The binder covered a mostly helical face of the ascorbate-specific PTS system EIIA component from Brachyspira. Neighbouring helices offered a patch of nonpolar and aromatic side chains, bordered by charged residues, a loop and a short strand. The binder was a nanobody (VHH) of 113 residues, numbered here sequentially rather than by an antibody scheme.

Target sequence, possibly a single domain of the protein: MLKELLKDNIQIIDSVSDWQEALSIGAYCLLKKGFIKEEYIKAIINDVYKYGPYIVLTDGVAMPHSRPENGVIKKSMSLLKVRNAVDFYKTEKKVYLFFTLAAEDSNSHQDAVLELADFLCDNEKLNKLITEDLNEKEILNLI

Starting nanobody: QVQLQESGGGLVQPGGSLRLSCAASGTEYGLYVMGWYRQAPGKERELVASILINDNKKYAESVEGRFTISRDNVKNTLYLQMNSLKPEDTAMYYCRDKVTQSWGQGTQVTVSS

Modelled complex:
Amino acid sequence: MLKELLKDNIQIIDSVSDWQEALSIGAYCLLKKGFIKEEYIKAIINDVYKYGPYIVLTDGVAMPHSRPENGVIKKSMSLLKVRNAVDFYKTEKKVYLFFTLAAEDSNSHQDAVLELADFLCDNEKLNKLITEDLNEKEILNLI
Amino acid sequence: QVQLQESGGGLVQPGGSLRLSCAASGTEYGLYVMGWYRQAPGKERELVASILINDNKKYAESVEGRFTISRDNVKNTLYLQMNSLKPEDTAMYYCRDKVTQSWGQGTQVTVSS
Repeated sequence: MLKELLKDNIQIIDSVSDWQEALSIGAYCLLKKGFIKEEYIKAIINDVYKYGPYIVLTDGVAMPHSRPENGVIKKSMSLLKVRNAVDFYKTEKKVYLFFTLAAEDSNSHQDAVLELADFLCDNEKLNKLITEDLNEKEILNLI
Repeated sequence: QVQLQESGGGLVQPGGSLRLSCAASGTEYGLYVMGWYRQAPGKERELVASILINDNKKYAESVEGRFTISRDNVKNTLYLQMNSLKPEDTAMYYCRDKVTQSWGQGTQVTVSS
């Protein structure tokens, strides 16, 4: 369940200097907890340069991820909310929410994507998450 | 809690060099996403240089080619090498841990003849 993946893995900050900083800060708690290796974060950044902004799922939301062999240790997800919009590489879309996904295999990846997609289809909840000053507990209750 | 202690500031003539240090303690993962900022009198604090986990570095246009950010994860210390200093580089310089949003106390750099 999305709520269980995100427990203790949510951070809220005012702003970042650019999209690479957002990806780095967003992945930090997974790295600290030993769920990903440092190279996973580097791989996500490199993949964005190589393939473009494919991780931007919709206006306001990105799901940073790379292949499991690039440094996933354990299935995990984090959420970074940035209050001020982040300009992203080669797109006009602005991002506020960074859902970093570490999936061990294709099944774990697909399950996490489906759960996130269900949340993202609820425009009222998504808008509330982006625009309101919610703490971690309130965010978990919303999801 | 992360604590950051800057050092290495001082008075220097135009064209001179200084190396700033920022000793970090209380970090959970060491120096992860770090930056140097500066604030001149009457101005807002501005980013001077930053360094990411992948060693990607960014510089303000005004310092590019003259300043170099680096880190030593063994000593848990962030550095700013400042070469070809100009009077407009005069400011209080601050170290920042961008994950925790923590600031150091600052170190003064004064470039004057």

At the start, the binder's CDR1 lay across target Y28 and L31, CDR2 stretched from target Q20 to K42, and CDR3 reached target S17, E21 and the strand carrying Q11 and I13. All structures, and all verdicts on whether binding rose, fell or held, came from computation rather than measurement. A script chose each round's substitutions and applied them to the current lead, the best design so far.

## Round 1: Y32->R and N54->D

For Y32->R with N54->D, the model expected binding to fall sharply. Binder Y32 had hydrogen-bonded to the backbone of target S24 and rested against Y28, L31 and I41, while binder N54 had touched target K42. The variant could not be placed reliably, so its contacts were unknown. Arginine probably suited that largely nonpolar patch poorly, though the aspartate's share could not be separated. The starting design remained the lead.

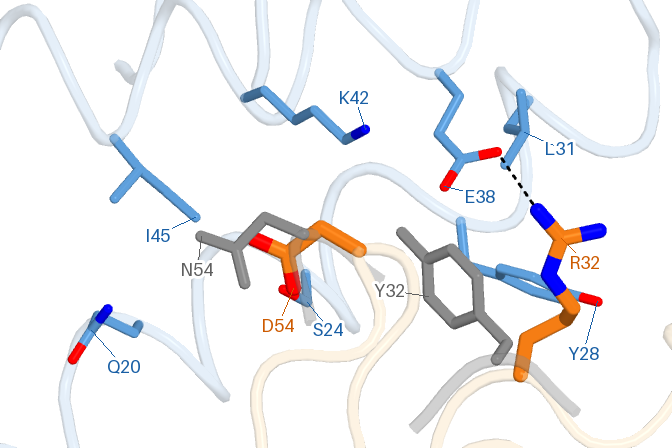
Y32->R and N54->D near target S24, Y28, L31 and K42, with old side chains gray, new ones orange and target residues blue. These views use one predicted model apiece and draw its polar contacts as dashes; a bond that most other predictions lack is treated as absent in the text.

## Round 2: I53->S and N54->F

I53->S and N54->F were evaluated together and gave a predicted tighter binder than the current lead. In CDR2, the smaller S53 kept contact with target E38 but let go of I41. Where the asparagine had reached only target K42, F54 lay against I41, K42 and I45, and its backbone hydrogen-bonded to E38. The ring plausibly buried more of this helix's nonpolar surface, with serine perhaps making room. Both substitutions were carried forward.

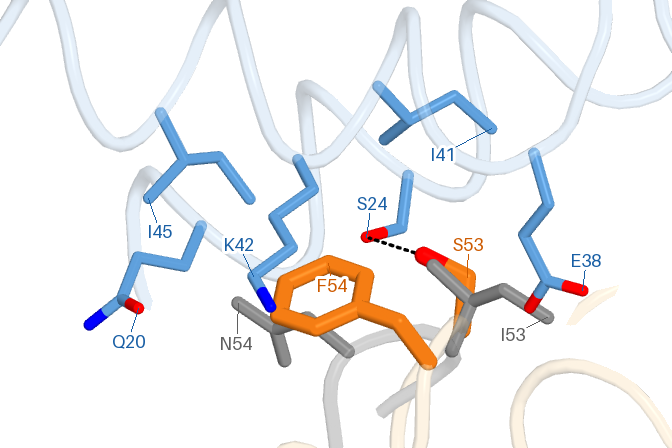
I53->S and N54->F beside target E38, I41, K42 and I45.

## Round 3: Y32->N and F54->S

The variant with Y32->N and F54->S was predicted to bind far more loosely than the lead. Small polar side chains replaced the rings that had covered target Y28 and L31 from CDR1 and target K42 and I45 from CDR2. No dependable bound arrangement emerged. Lost nonpolar contact was a likely cause, and the pair was dropped.

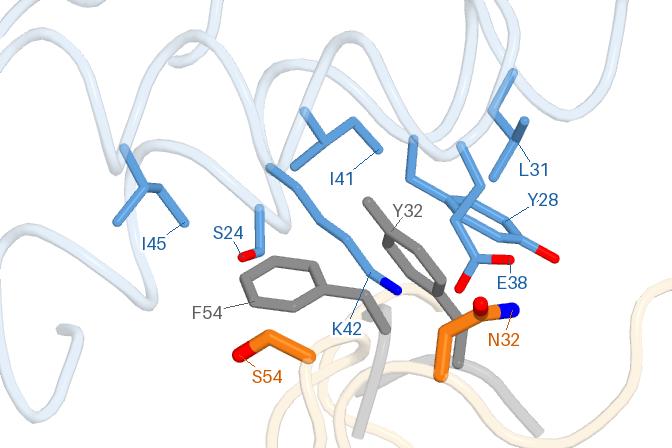
Y32->N and F54->S with target Y28, L31, I41, K42 and I45.

## Round 4: E28->D and K58->R

What E28->D and K58->R did to predicted binding was strengthen it. Binder D28 kept the salt bridge to target K32, and binder R58 kept one that K58 had formed with target D18 in the lead. Both lost their accompanying close packing. Elsewhere, binder Y32 left target I41, and binder V99 lost its backbone hydrogen bond to target Q11. These contacts did not explain the gain, although both charge pairings survived. The variant became the current lead.

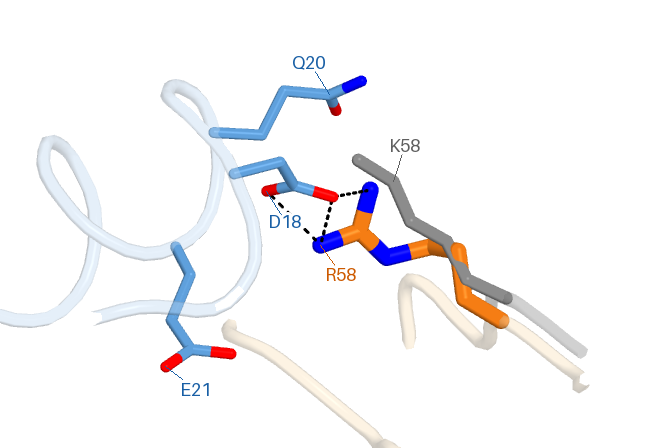
K58->R beside target D18, Q20 and E21.

## Round 5: Y32->F and F54->N

With Y32->F and F54->N, binding was expected to drop steeply. Binder F32 still covered target S24, Y28 and L31 and added I41, but the hydrogen bond to the S24 backbone was gone, as might be expected without the hydroxyl. Binder N54 retained only target K42, giving up E38 and I45. Binder V33 also lost target I25, and binder Q101 its bond to the target D14 backbone. Regaining the bond from binder V99 to target Q11 did not compensate, and the lead stood.

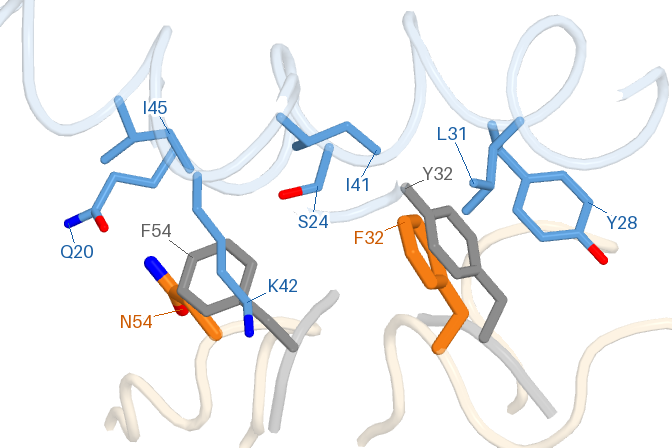
Y32->F and F54->N near target S24, Y28, L31, K42 and I45.

## Round 6: Y32->F and N56->H

Next came Y32->F with N56->H, modelled as a much looser binder than the lead. The original residues had supplied hydrogen bonds to the target, Y32 to the S24 backbone and N56 to Q20. The variant's position on the target was too uncertain to read contacts from. Disturbing both polar anchors may have been responsible, and neither substitution was kept.

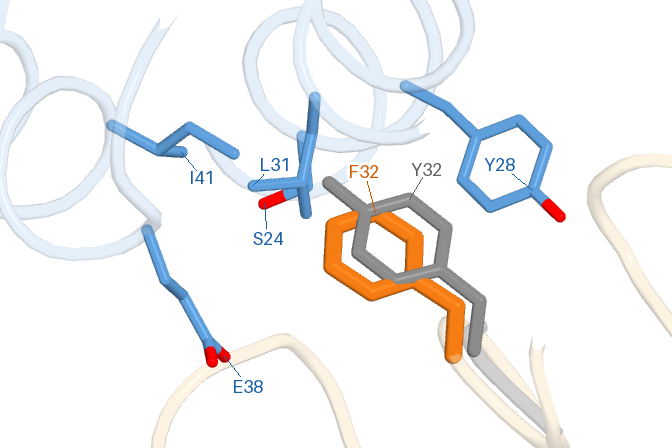
Y32->F with target S24, Y28, L31 and I41.

## Round 7: F54->N and N56->H

The prediction for F54->N with N56->H was far looser binding. Binder H56 preserved the hydrogen bond to target Q20 and pressed against it, whereas binder N54 again held only target K42. Binder S53 switched the hydrogen bond it made in the lead from target S24 to E38, and other contacts shifted in CDR1 and CDR3. Losing the ring's contact with target I45 seemed the simplest explanation, without clearing histidine. The lead was unchanged.

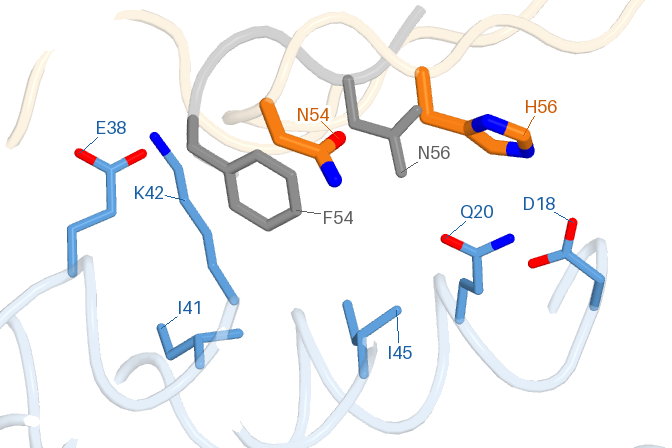
F54->N and N56->H beside target Q20, E38, K42 and I45.

## Round 8: V33->A and S53->F

V33->A and S53->F greatly weakened predicted binding. Binder V33 in CDR1 had sat against target E21 and I25, but alanine only grazed I25. Binder F53 could not make serine's hydrogen bond to target S24 and spread onto K42 and I45, while neighbouring F54 lost its backbone bond to target E38. The adjacent rings may have competed for one surface. The pair was discarded.

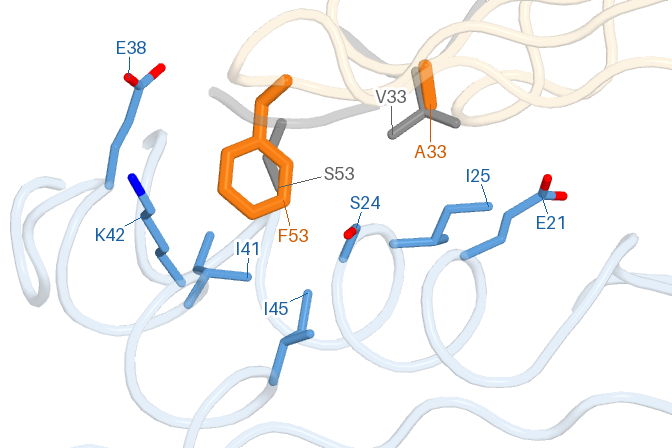
V33->A and S53->F with target E21, S24, I25, K42 and I45.

## Round 9: V33->A and N56->H

For V33->A with N56->H, the model expected a large fall in binding. Neither new residue stayed in contact with the target, so the packing against E21 and I25 and the hydrogen bond to Q20 disappeared. Binder S53 also lost its bond to target S24. Alanine was probably too short, and histidine, which had reached Q20 in round 7, appeared an unreliable substitute. The lead was retained.

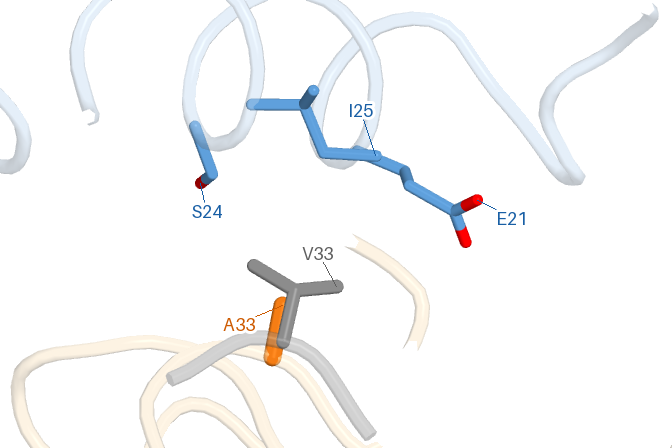
V33->A next to target E21, S24 and I25.

## Round 10: Y32->F and S53->F

Combining Y32->F with S53->F gave a binder predicted to be much looser than the lead. Both substitutions removed a hydroxyl from a residue that had hydrogen-bonded to target S24. No trustworthy complex was obtained, but the result suggested that extra hydrophobicity could not replace those bonds. Neither was carried forward.

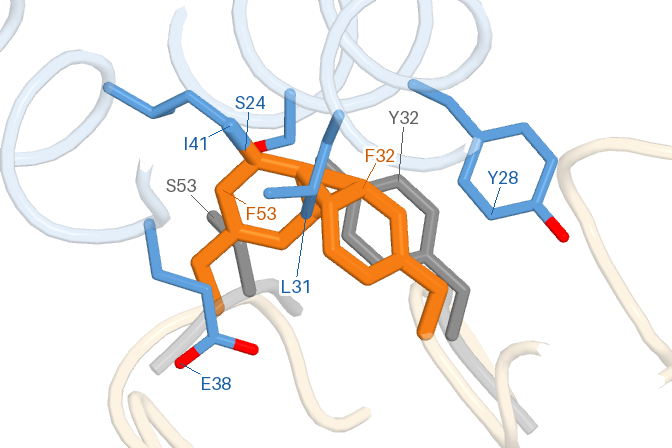
Y32->F and S53->F near target S24, Y28, E38 and I41.

## Round 11: Y29->F and Q101->N

The Y29->F and Q101->N variant was computed to bind far less tightly. In CDR1, F29 met target Y28, L31 and K32 just as tyrosine had. In CDR3, the shorter N101 no longer held target I13 or the D14 backbone. This pointed to glutamine's reach as the main loss, although a role for the tyrosine hydroxyl was not excluded. The lead stayed.

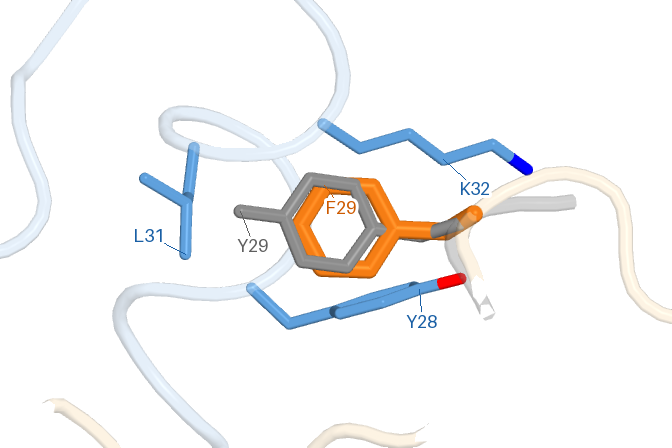
Y29->F against target Y28, L31 and K32.

## Round 12: K98->E and V99->Y

The modelled effect of K98->E and V99->Y was to weaken binding severely. In CDR3, K98 had hydrogen-bonded to target S17 and formed a salt bridge with E21, while V99 had leaned on target Y28. The variant found no convincing placement. Glutamate would be expected to repel target E21, and the bulkier tyrosine may have added to the problem. Both were dropped.

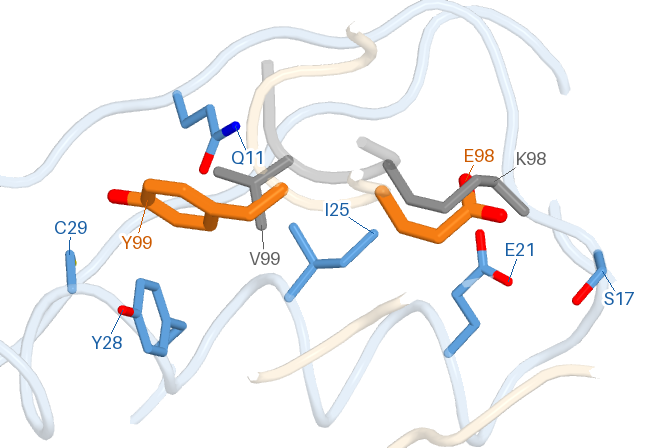
K98->E and V99->Y with target Q11, S17, E21 and Y28.

## Round 13: Y32->N and R58->Q

With Y32->N and R58->Q, expected binding fell a long way. Asparagine lacked the ring that had covered target Y28 and L31, and neutral glutamine could not form a salt bridge with target D18. Either loss could have mattered, and the binding geometry was too uncertain to tell. The lead did not change.

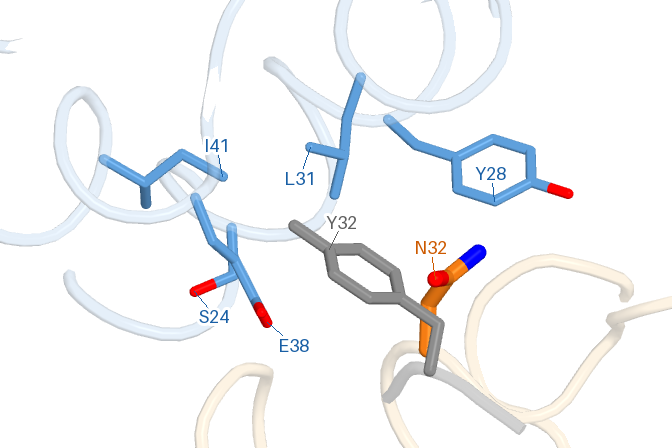
Y32->N, with the variant overlaid on the earlier design's pose, near target S24, Y28 and L31.

## Round 14: F54->Y and V99->T

F54->Y and V99->T produced a predicted looser binder than the lead. Binder T99 stayed against target Y28 and made a backbone hydrogen bond to Q11. Binder Y54 kept contact with target E38 but lost the backbone bond to it, along with K42 and I45. The added hydroxyl may have drawn the ring away from the nonpolar surface. The pair was not kept.

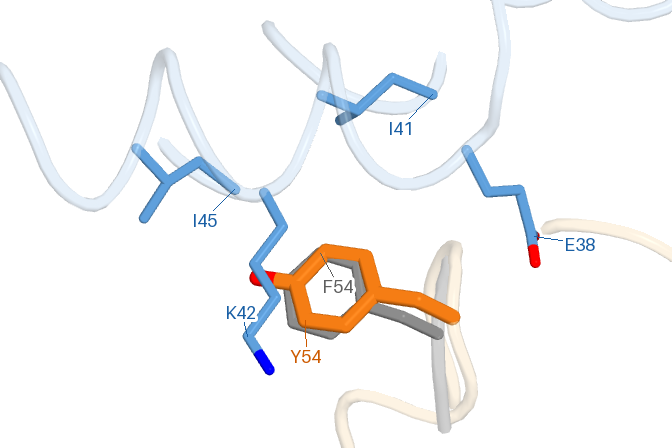
F54->Y beside target E38, I41, K42 and I45.

## Round 15: L52->Q and F54->Y

The model put L52->Q with F54->Y below the lead in binding strength. In CDR2, Q52 gave up leucine's contact with target Q20 but hydrogen-bonded to D18 and E21. Binder Y54 bonded to the backbone of target E38 and E39 and touched K42, yet again missed I45. The new hydrogen bonds, which would compete with water, apparently did not repay the lost packing. The lead held.

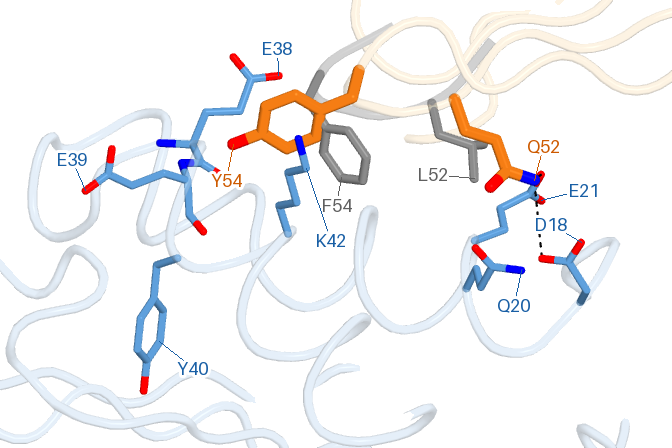
L52->Q and F54->Y with target D18, E21, E38, E39 and K42.

## Round 16: N56->D and K98->R

N56->D and K98->R left predicted binding far weaker, with no reliable complex to inspect. Binder N56 had bonded to target Q20, and binder K98 to target S17 and E21. Aspartate may have been unwelcome near acidic target D18, or arginine may have fitted lysine's site poorly despite sharing its charge. Both were set aside.

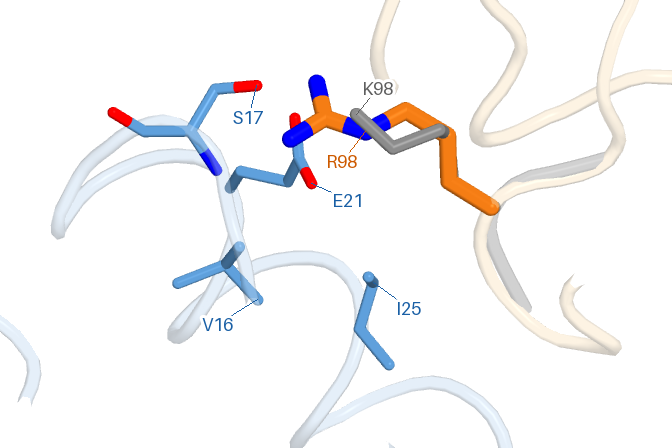
K98->R, with the variant overlaid on the earlier design's pose, near target S17, E21 and I25.

## Round 17: Y29->E and V99->Y

For Y29->E with V99->Y, the model expected binding to decline markedly. Binder E29 formed a salt bridge with target K32 but abandoned Y28 and L31. Binder Y99 kept target Y28 and gained packing and a backbone hydrogen bond at Q11, while binder Y32 no longer pressed against target S24. An exposed salt bridge was probably a poor exchange for the ring at position 29. The lead was kept.

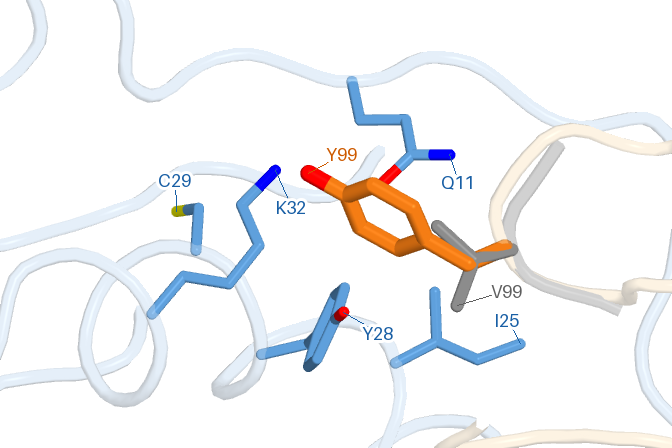
V99->Y with target Q11, I25, Y28 and K32.

## The resulting design

The best design was the lead from round 4, carrying E28->D, I53->S, N54->F and K58->R. It was predicted to bind far better than the starting nanobody, with a confidently modelled interface.

Final sequence: QVQLQESGGGLVQPGGSLRLSCAASGTDYGLYVMGWYRQAPGKERELVASILSFDNKRYAESVEGRFTISRDNVKNTLYLQMNSLKPEDTAMYYCRDKVTQSWGQGTQVTVSS

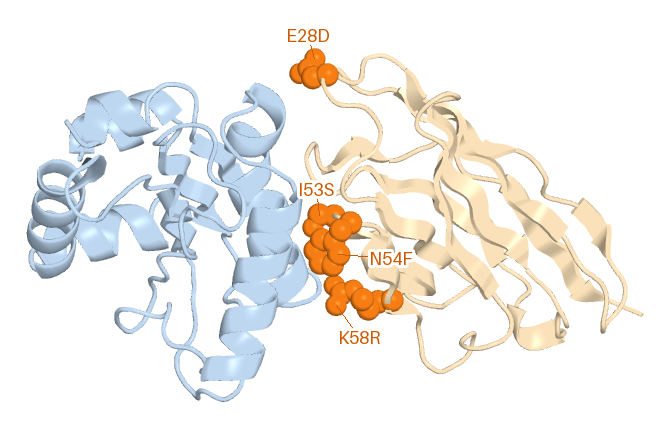
The whole final complex, with the target pale blue, the binder pale orange and the side chains that differ from the start as orange spheres.

## What the predictions favor

Because substitutions always came in pairs, the preferences at individual positions were inferences. The predictions favored aromatic cover on the target's helices: binder Y29 and Y32 over target Y28 and L31, and binder F54 against target K42 and I45. Position 32 did best as tyrosine, with its bond to the target S24 backbone, and position 54 as phenylalanine, with a small serine beside it at 53. Binder V33, L52 and V99 supplied compact nonpolar packing.

Around that core, the predictions favored matched charges: binder D28 with target K32, binder R58 with target D18, and binder K98 with target E21. They also favored neutral amides, with binder N56 at target Q20 and binder Q101 long enough to reach target I13 and D14. The changes to avoid were trading the rings for polar or charged side chains, shortening binder V33 or Q101, adding a ring at 53 or 99, and replacing binder N56 or K98, even with a similar residue.